Comparing antibody variants against a Gp49 family phage protein

The target is a phage protein of the N4 Gp49/phage Sf6 gene 66 family from Alphaproteobacteria, or possibly one domain of it: MDSLKLGDAAAAAVSKTDNRVTLDSMIAKVEATEYLWPDVMPHMTICVIRLKNGFSLVGKSAPADPENFDLDLGQKFAFEDAVRQMWPLEGYALRERMAGEA

The starting binder is an antibody Fv: VH: QVQLVQSGAEVKKPGASVKVSCKAFGYTFTDSAIHWVRQAPGQGLEWVGWIDPEYGLTKYAQKFQGRVTMTRDTSISTAYMELSRLRSDDTAVYYCARLPLSPREGDNIVWGQGTMVTVSS VL: DIQMTQSPSSVSASVGDRVTIACRASQDISNYLNWYQQRPGKAPQLLIYAASNLQSGVPSRFSGSGSGTDFTLTINSLQPEDFATYYCQQYRQLPLTFGGGTKLEIK

A model of the two together, with the target as the first chain:
Amino acid sequence: MDSLKLGDAAAAAVSKTDNRVTLDSMIAKVEATEYLWPDVMPHMTICVIRLKNGFSLVGKSAPADPENFDLDLGQKFAFEDAVRQMWPLEGYALRERMAGEA
Amino acid sequence: QVQLVQSGAEVKKPGASVKVSCKAFGYTFTDSAIHWVRQAPGQGLEWVGWIDPEYGLTKYAQKFQGRVTMTRDTSISTAYMELSRLRSDDTAVYYCARLPLSPREGDNIVWGQGTMVTVSS
Amino acid sequence: DIQMTQSPSSVSASVGDRVTIACRASQDISNYLNWYQQRPGKAPQLLIYAASNLQSGVPSRFSGSGSGTDFTLTINSLQPEDFATYYCQQYRQLPLTFGGGTKLEIK
């Protein structure tokens, strides 16, 4: 299973306040996705996401053995790879908001 | 056993909308994407789009962009396809399908029974 | 988009004949190709996946071959139940695309 869901569940289990970045909150900020399959590595899936604020991120996925290529899982894993990169950015933004409210 | 069961046939007038449901049985609904494919009478198969049930991600064939919306309700393991501003050439059987396409997942290719949508004045 | 060209569009054959159906992709799709059989009034059913792998429960008279852009479905010793339409379908990338179909009629 994907590591994003496991990490989010673990953080939820120990949280004492609602001041945290959740997986659902990050998914909700995704405005658009696009997928690419480069000719030089056709079993690789690249996912570009655009966030509602205009920021963009790129994720990728490829099986080590091309015979294990799965189109749908490749898209899911590349998307998760892009979203994983949001976590530290969203954490920084939360700390900035909290500091501004003080 | 893995099964996709679709809603019943629909007759619509031009300009209306239709929403077809696809309920999954026998597997964890969020583990696999659902593809929608249609077939006009006497014609071949045409991909409409897909949805990833886990994240609600969608992609639509360019032909349907702006007229189709794919959604899901994970609490009842059901995917939906809604097609708006219907016209007579939308008359077709609409299929939902799991099309995981790696060699080890060939056993997981399952099609729904199809839903006939007829658009006539 | 990857265009799939399937030929012939129809074929008439007798029980016991060998039939071949061709499918060509507009670009290299490796072996990411499925073959389906569709009987009238029914959903498509998978015959061959990954170009050459026979789906469980499909008779051994069906076989697939090819890689890259040129693919072939072969039916050896045609049976009356093989009367159907056959489609190829690539899964190298989205959008998924299908061949135009080959209608197999038994004389």

Every structure here is computed, and each verdict on binding rests on a predicted interface, with nothing measured. Binder residues carry H: for the heavy chain or L: for the light chain, and target residues have no prefix. Numbering runs sequentially along each chain rather than following an antibody scheme.

The site combines a helix bearing L71, D72, Q75, K76, F79 and E80, a strand from T33 to Y35, and loops around W37 and F69. The heavy chain covers much of the helix, with acidic side chains at K76 and aromatic rings against Q75 and F79. The light chain meets the loops and reaches L71 and Q75. Each mutant is built on the running best, initially the starting binder, and compared with it.

The L:Q27K variant is predicted to bind about as strongly. This CDR-L1 glutamine only grazes D39, whereas lysine forms a salt bridge with it. Heavy-chain contacts with D72 and K76 disappear, perhaps cancelling the gain, and the mutation is not kept.

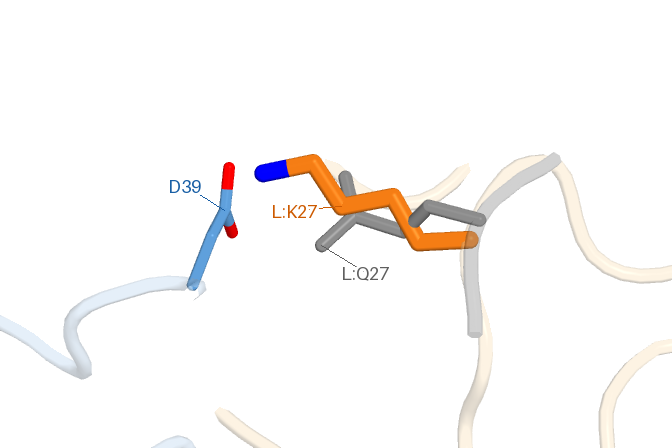
L:Q27K beside D39, with the old side chain in gray, the new one in orange and the target's residues in blue. Throughout, dashed lines are the polar contacts of just the one model drawn; the text follows the consensus of the predictions, so the two can differ.

With H:E54Q and L:L94W, predicted binding suffers. The CDR-H2 glutamate forms salt bridges with K5 and K76, while the CDR-L3 leucine nestles against W37, L71 and Q75. The mutant cannot be placed reliably on the target. Tryptophan may be too bulky, but this pair alone cannot separate the effects.

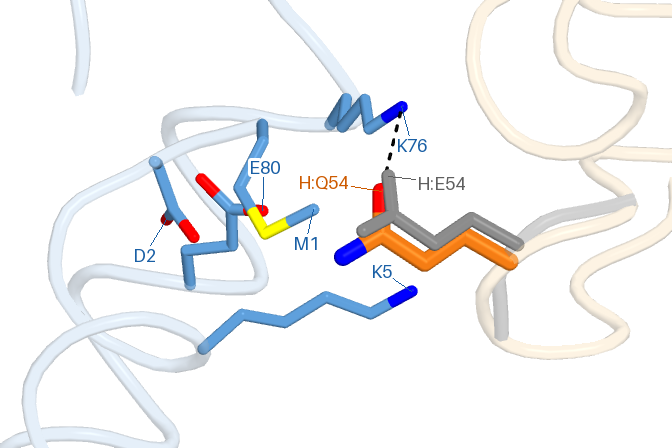
H:E54Q with D2, K5, K76 and E80.

If the binder carries L:R92K and L:L96F, it is expected to bind far less strongly. In CDR-L3, the arginine pairs with D39, hydrogen-bonds to the W37 backbone and rests on P42, while the leucine hardly reaches L71. Lysine keeps the charge but lacks arginine's broad hydrogen-bonding head. That may matter, though the mutant's contacts are uncertain.

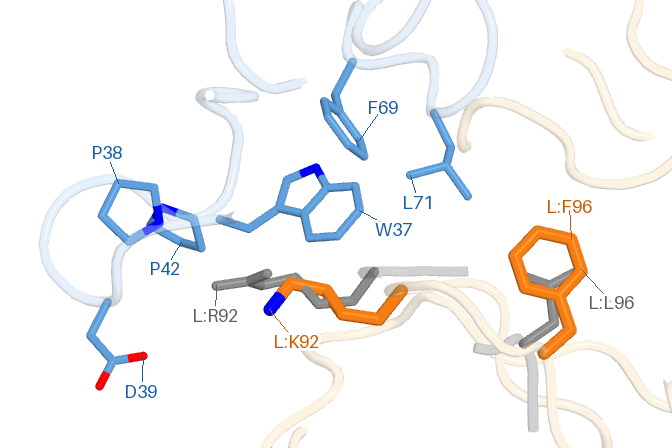
L:R92K and L:L96F with W37, D39, P42 and L71.

As far as modelled binding goes, H:D52F with H:S102R is roughly neutral, and neither is kept. In CDR-H2, phenylalanine trades a salt bridge with K76 for packing against it. In CDR-H3, arginine leans on F69 where serine touched D70. The new packing may offset the lost salt bridge and lost hydrogen bonds to K76 and T33.

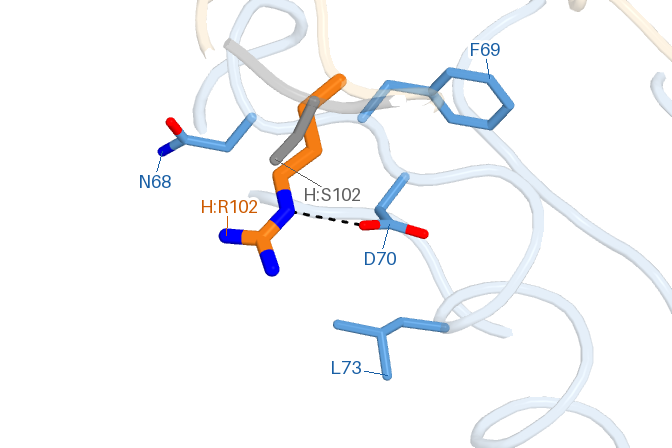
H:S102R with N68, F69, D70 and L73.

The variant with H:W50Y and L:L94E is predicted to bind far less strongly. The CDR-H2 tryptophan lies against Q75 and hydrogen-bonds to it, and the leucine touches Q75 too. No dependable pose emerges for the mutant. Placing a charge beside hydrophobic W37 and L71 could be costly, as could shrinking the ring.

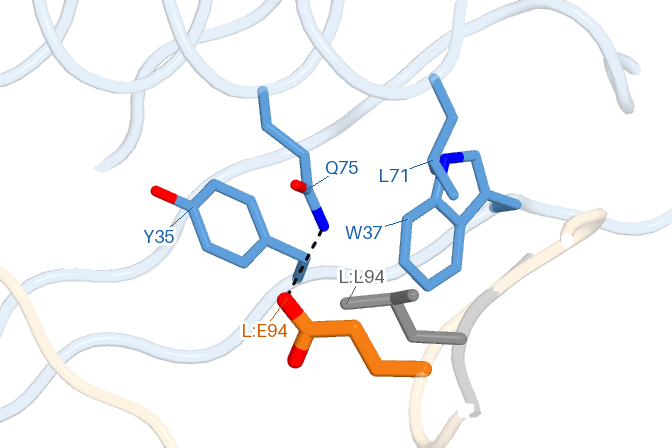
L:L94E with Y35, W37, L71 and Q75.

With H:H35Y and H:R104H, computed binding suffers. The CDR-H1 histidine hydrogen-bonds to D72, but the larger tyrosine only skims the helix. In CDR-H3, a faint contact with N68 fades, and other residues lose contacts with D72, T33 and L71. The disruption at D72 seems the likelier cause, though it is not isolated.

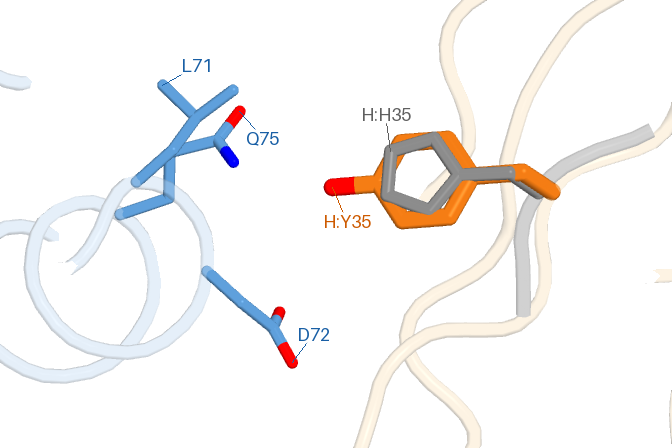
H:H35Y with L71, D72 and Q75.

Given H:D31Y and L:R92I, the binder is expected to bind far less strongly. The CDR-H1 aspartate merely brushes L73 and K76, while the arginine is closely engaged with the W37 loop. The mutant's placement is unresolved, but isoleucine cannot supply arginine's salt bridge or side-chain hydrogen bond, which plausibly contributes.

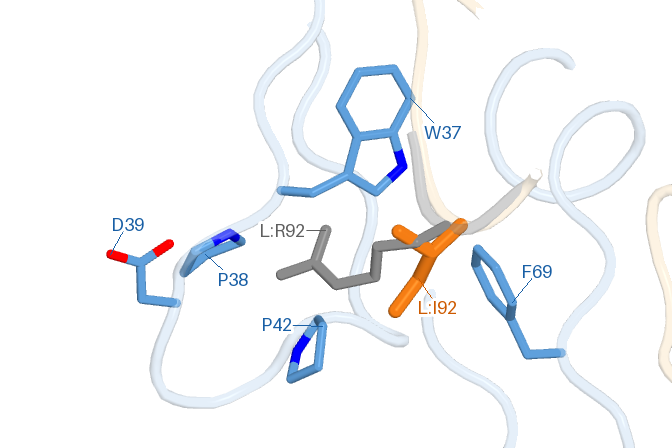
L:R92I with W37, D39, P42 and F69.

For predicted binding, H:D31E with L:Q93Y is detrimental. Glutamate stays as peripheral as aspartate. In CDR-L3, tyrosine makes only glancing contact with W37 where glutamine packed against it, and neighbouring L:L94 loses W37 too. A looser hold on that ring may outweigh new packing at K76 and F69.

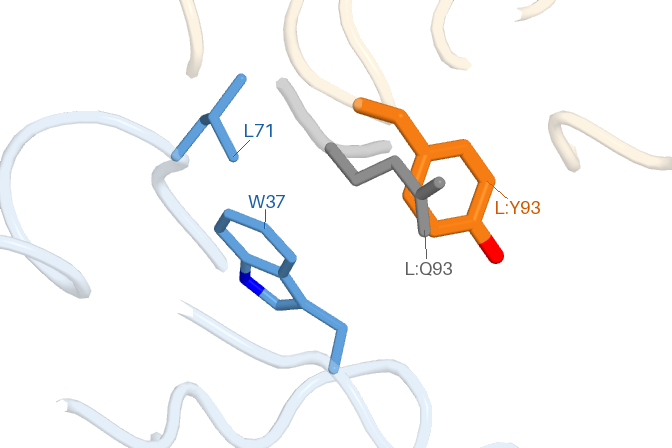
L:Q93Y with W37 and L71.

The variant with H:Y55R and H:S102F is modelled as binding far less strongly. The CDR-H2 tyrosine sits against I27, F79 and E80 and hydrogen-bonds to D2 and E80, while the serine touches D70. The new contacts cannot be trusted. Arginine may suit the partly hydrophobic patch poorly, or phenylalanine may crowd D70.

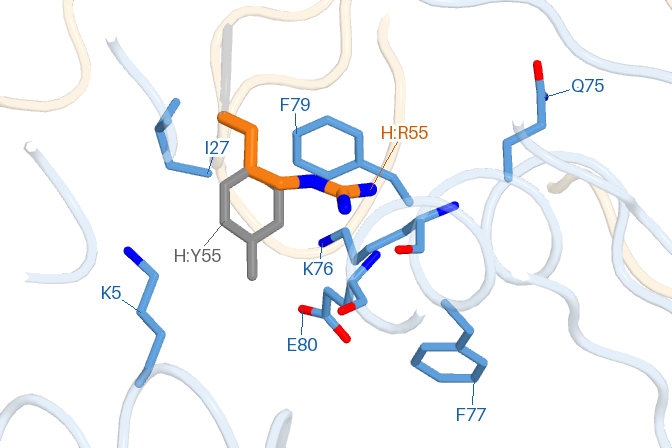
H:Y55R laid onto the running best's pose, with I27, K76, F79 and E80.

With L:Q93G, predicted binding suffers badly, and no reliable pose remains. Glycine removes the side chain that rests on W37 and makes the backbone more flexible. This mutation stands alone, so the position evidently matters, whether for packing or for the shape of CDR-L3.

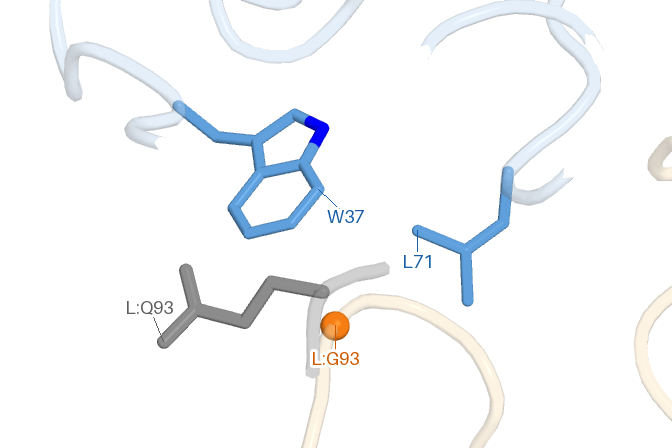
L:Q93G with W37 and L71.

If the binder takes H:D52E, it is expected to bind more strongly, and this becomes the running best. Glutamate retains aspartate's salt bridge with K76 and also packs against the lysine, probably thanks to its extra methylene group. H:E54 and H:Y55 close in on K76 as well, and H:P103 gains contact with E67.

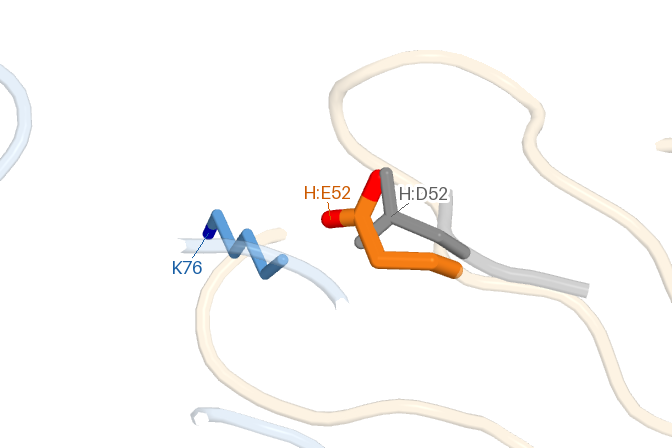
H:D52E with K76.

As far as computed binding goes, H:L57V with L:Y91F is highly beneficial, and both join the running best. In CDR-H2, leucine touches F79, whereas the shorter valine meets T33, Y35 and F79, and H:W50 now reaches Y35. In CDR-L3, phenylalanine settles against F69, which tyrosine only grazed. Trimming either side chain may allow a closer fit, but the credit cannot be divided.

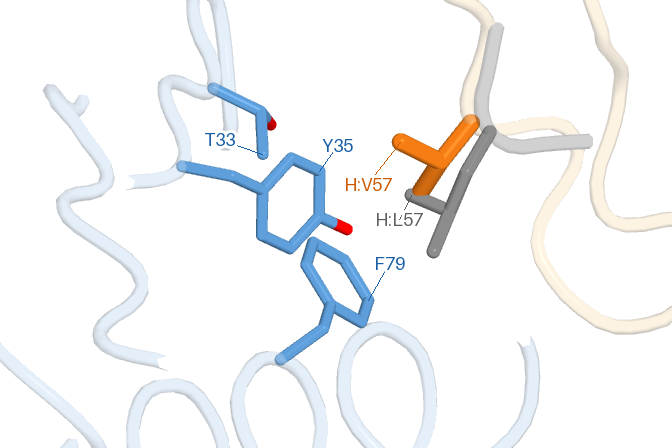
H:L57V with T33, Y35 and F79.

The variant with H:Y55V and L:F91P is predicted to bind far less strongly. It removes the ring lying against I27, K76, F79 and E80, along with the ring against F69, and has no convincing pose. Lost aromatic packing is a plausible reason, and proline may also distort CDR-L3.

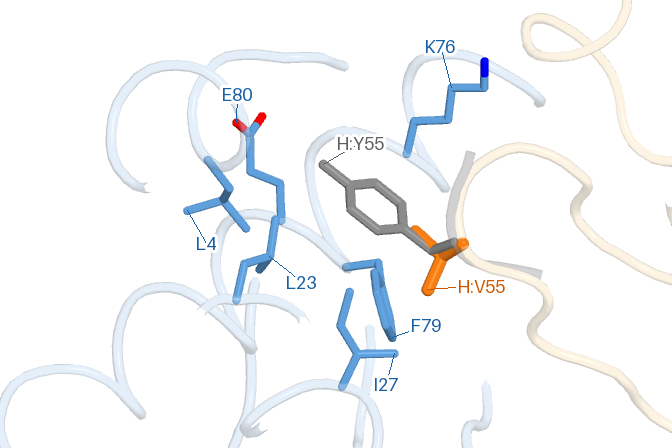
H:Y55V with I27, K76, F79 and E80.

With H:R104K, modelled binding is essentially unaffected, and the arginine stays. It rests against N68, while lysine only brushes E67 and N68. That packing seems to add little, at least when the positive charge is preserved.

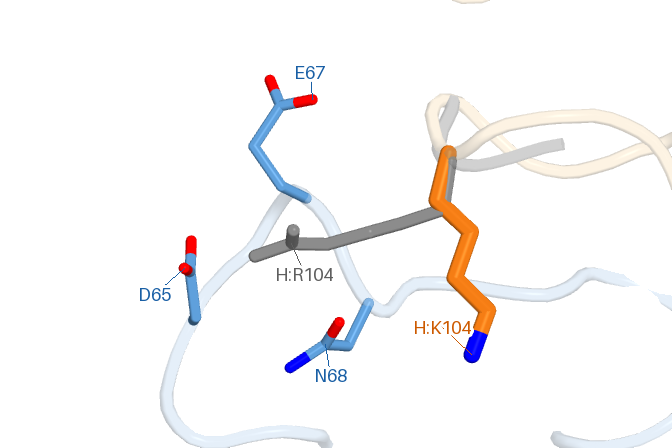
H:R104K with D65, E67 and N68.

Given H:P103L and L:S30I, the binder is expected to bind more strongly, so both are carried forward. In CDR-H3, leucine keeps proline's contact with E67 but gives up F69, and its neighbours lose contacts with F69 and N68. In CDR-L1, isoleucine reaches P42 where serine had no lasting contact. This new hydrophobic packing could explain the gain, though neither mutation is tested alone.

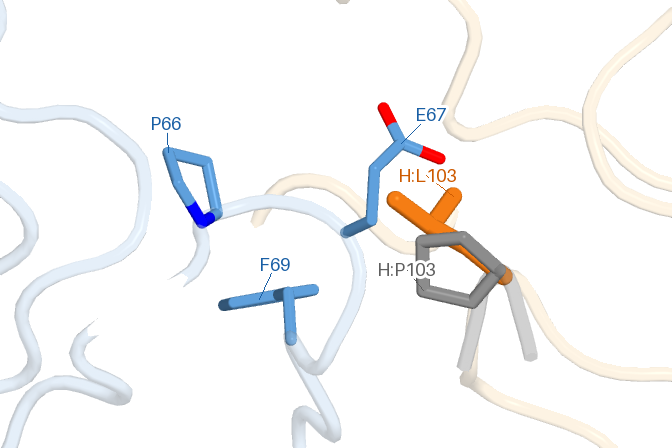
H:P103L with P66, E67 and F69.

For predicted binding, H:E54Q alone is about neutral, and it is not kept. Glutamine swaps the K76 salt bridge for a hydrogen bond and loses K5, but removing a negative charge near E80 may compensate. This points to L:L94W as the problem in the earlier pairing, although the running best has since changed.

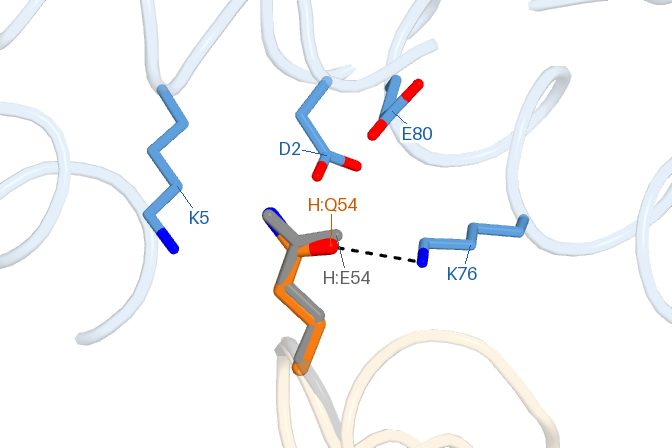
H:E54Q with D2, K5, K76 and E80.

The H:L101F variant is predicted to bind less strongly. At this CDR-H3 position, both side chains lie against L71, and the backbone-to-backbone hydrogen bond with it survives. The ring adds contact with D72, and nearby residues gain F69 and N68, but H:S102 and H:R104 let go of D70. The extra bulk may shift the loop at the expense of the H:R104 salt bridge.

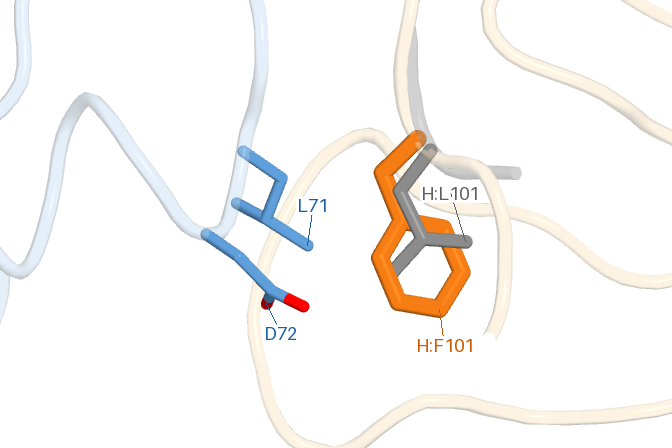
H:L101F with L71 and D72.

With H:Y55N, computed binding suffers. Tyrosine spans I27, K76, F79 and E80 and hydrogen-bonds to E80, whereas asparagine reaches only M1 and F79. Other heavy-chain contacts with K76, T33 and Y35 slip too. A small polar side chain seems unable to fill the space the ring occupies.

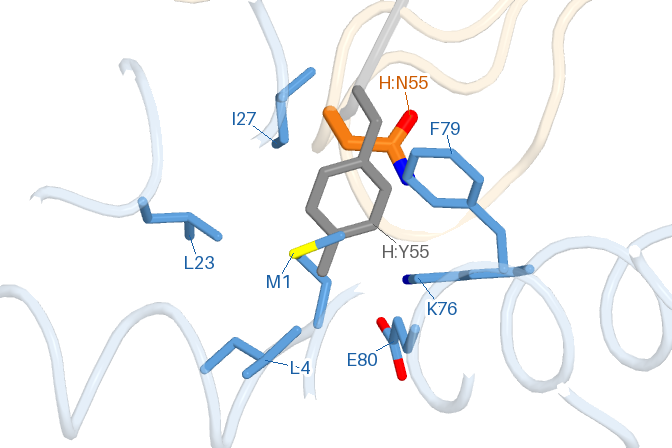
H:Y55N with M1, I27, K76, F79 and E80.

The overall best carries H:D52E, H:L57V, H:P103L, L:S30I and L:Y91F. Its interface is modelled with confidence, and it is predicted to bind far more strongly than the start.

Its sequence is: VH: QVQLVQSGAEVKKPGASVKVSCKAFGYTFTDSAIHWVRQAPGQGLEWVGWIEPEYGVTKYAQKFQGRVTMTRDTSISTAYMELSRLRSDDTAVYYCARLPLSLREGDNIVWGQGTMVTVSS VL: DIQMTQSPSSVSASVGDRVTIACRASQDIINYLNWYQQRPGKAPQLLIYAASNLQSGVPSRFSGSGSGTDFTLTINSLQPEDFATYYCQQFRQLPLTFGGGTKLEIK

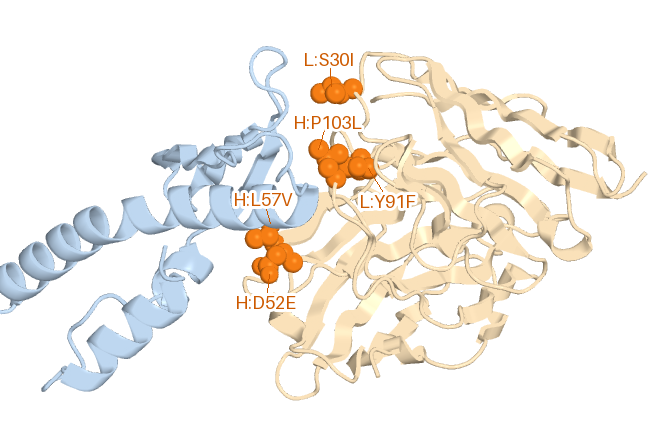
The final complex, with the target in pale blue, the binder in pale orange and the side chains that differ from the start as orange spheres.

Along the target's helix, the predictions favor glutamate at H:52, offering K76 both charge and packing, and tyrosine at H:55, covering I27 and F79 while hydrogen-bonding to E80. Against L71, they prefer leucine to phenylalanine at H:101. Paired mutations give less direct support for keeping H:H35 at D72 and H:W50 at Q75, and for a compact valine at H:57 between helix and strand.

At the target's loops, the predictions favor glutamine at L:93 against W37. Again on paired evidence, they favor arginine at L:92 for D39 and the W37 backbone, leucine at L:94, and hydrophobic side chains at L:91 and L:30 facing F69 and P42. H:54 tolerates glutamine and H:104 tolerates lysine. The changes to avoid are removing the H:55 ring, putting glycine at L:93 and enlarging H:101, and probably also replacing L:R92 or bringing bulk or charge to L:94.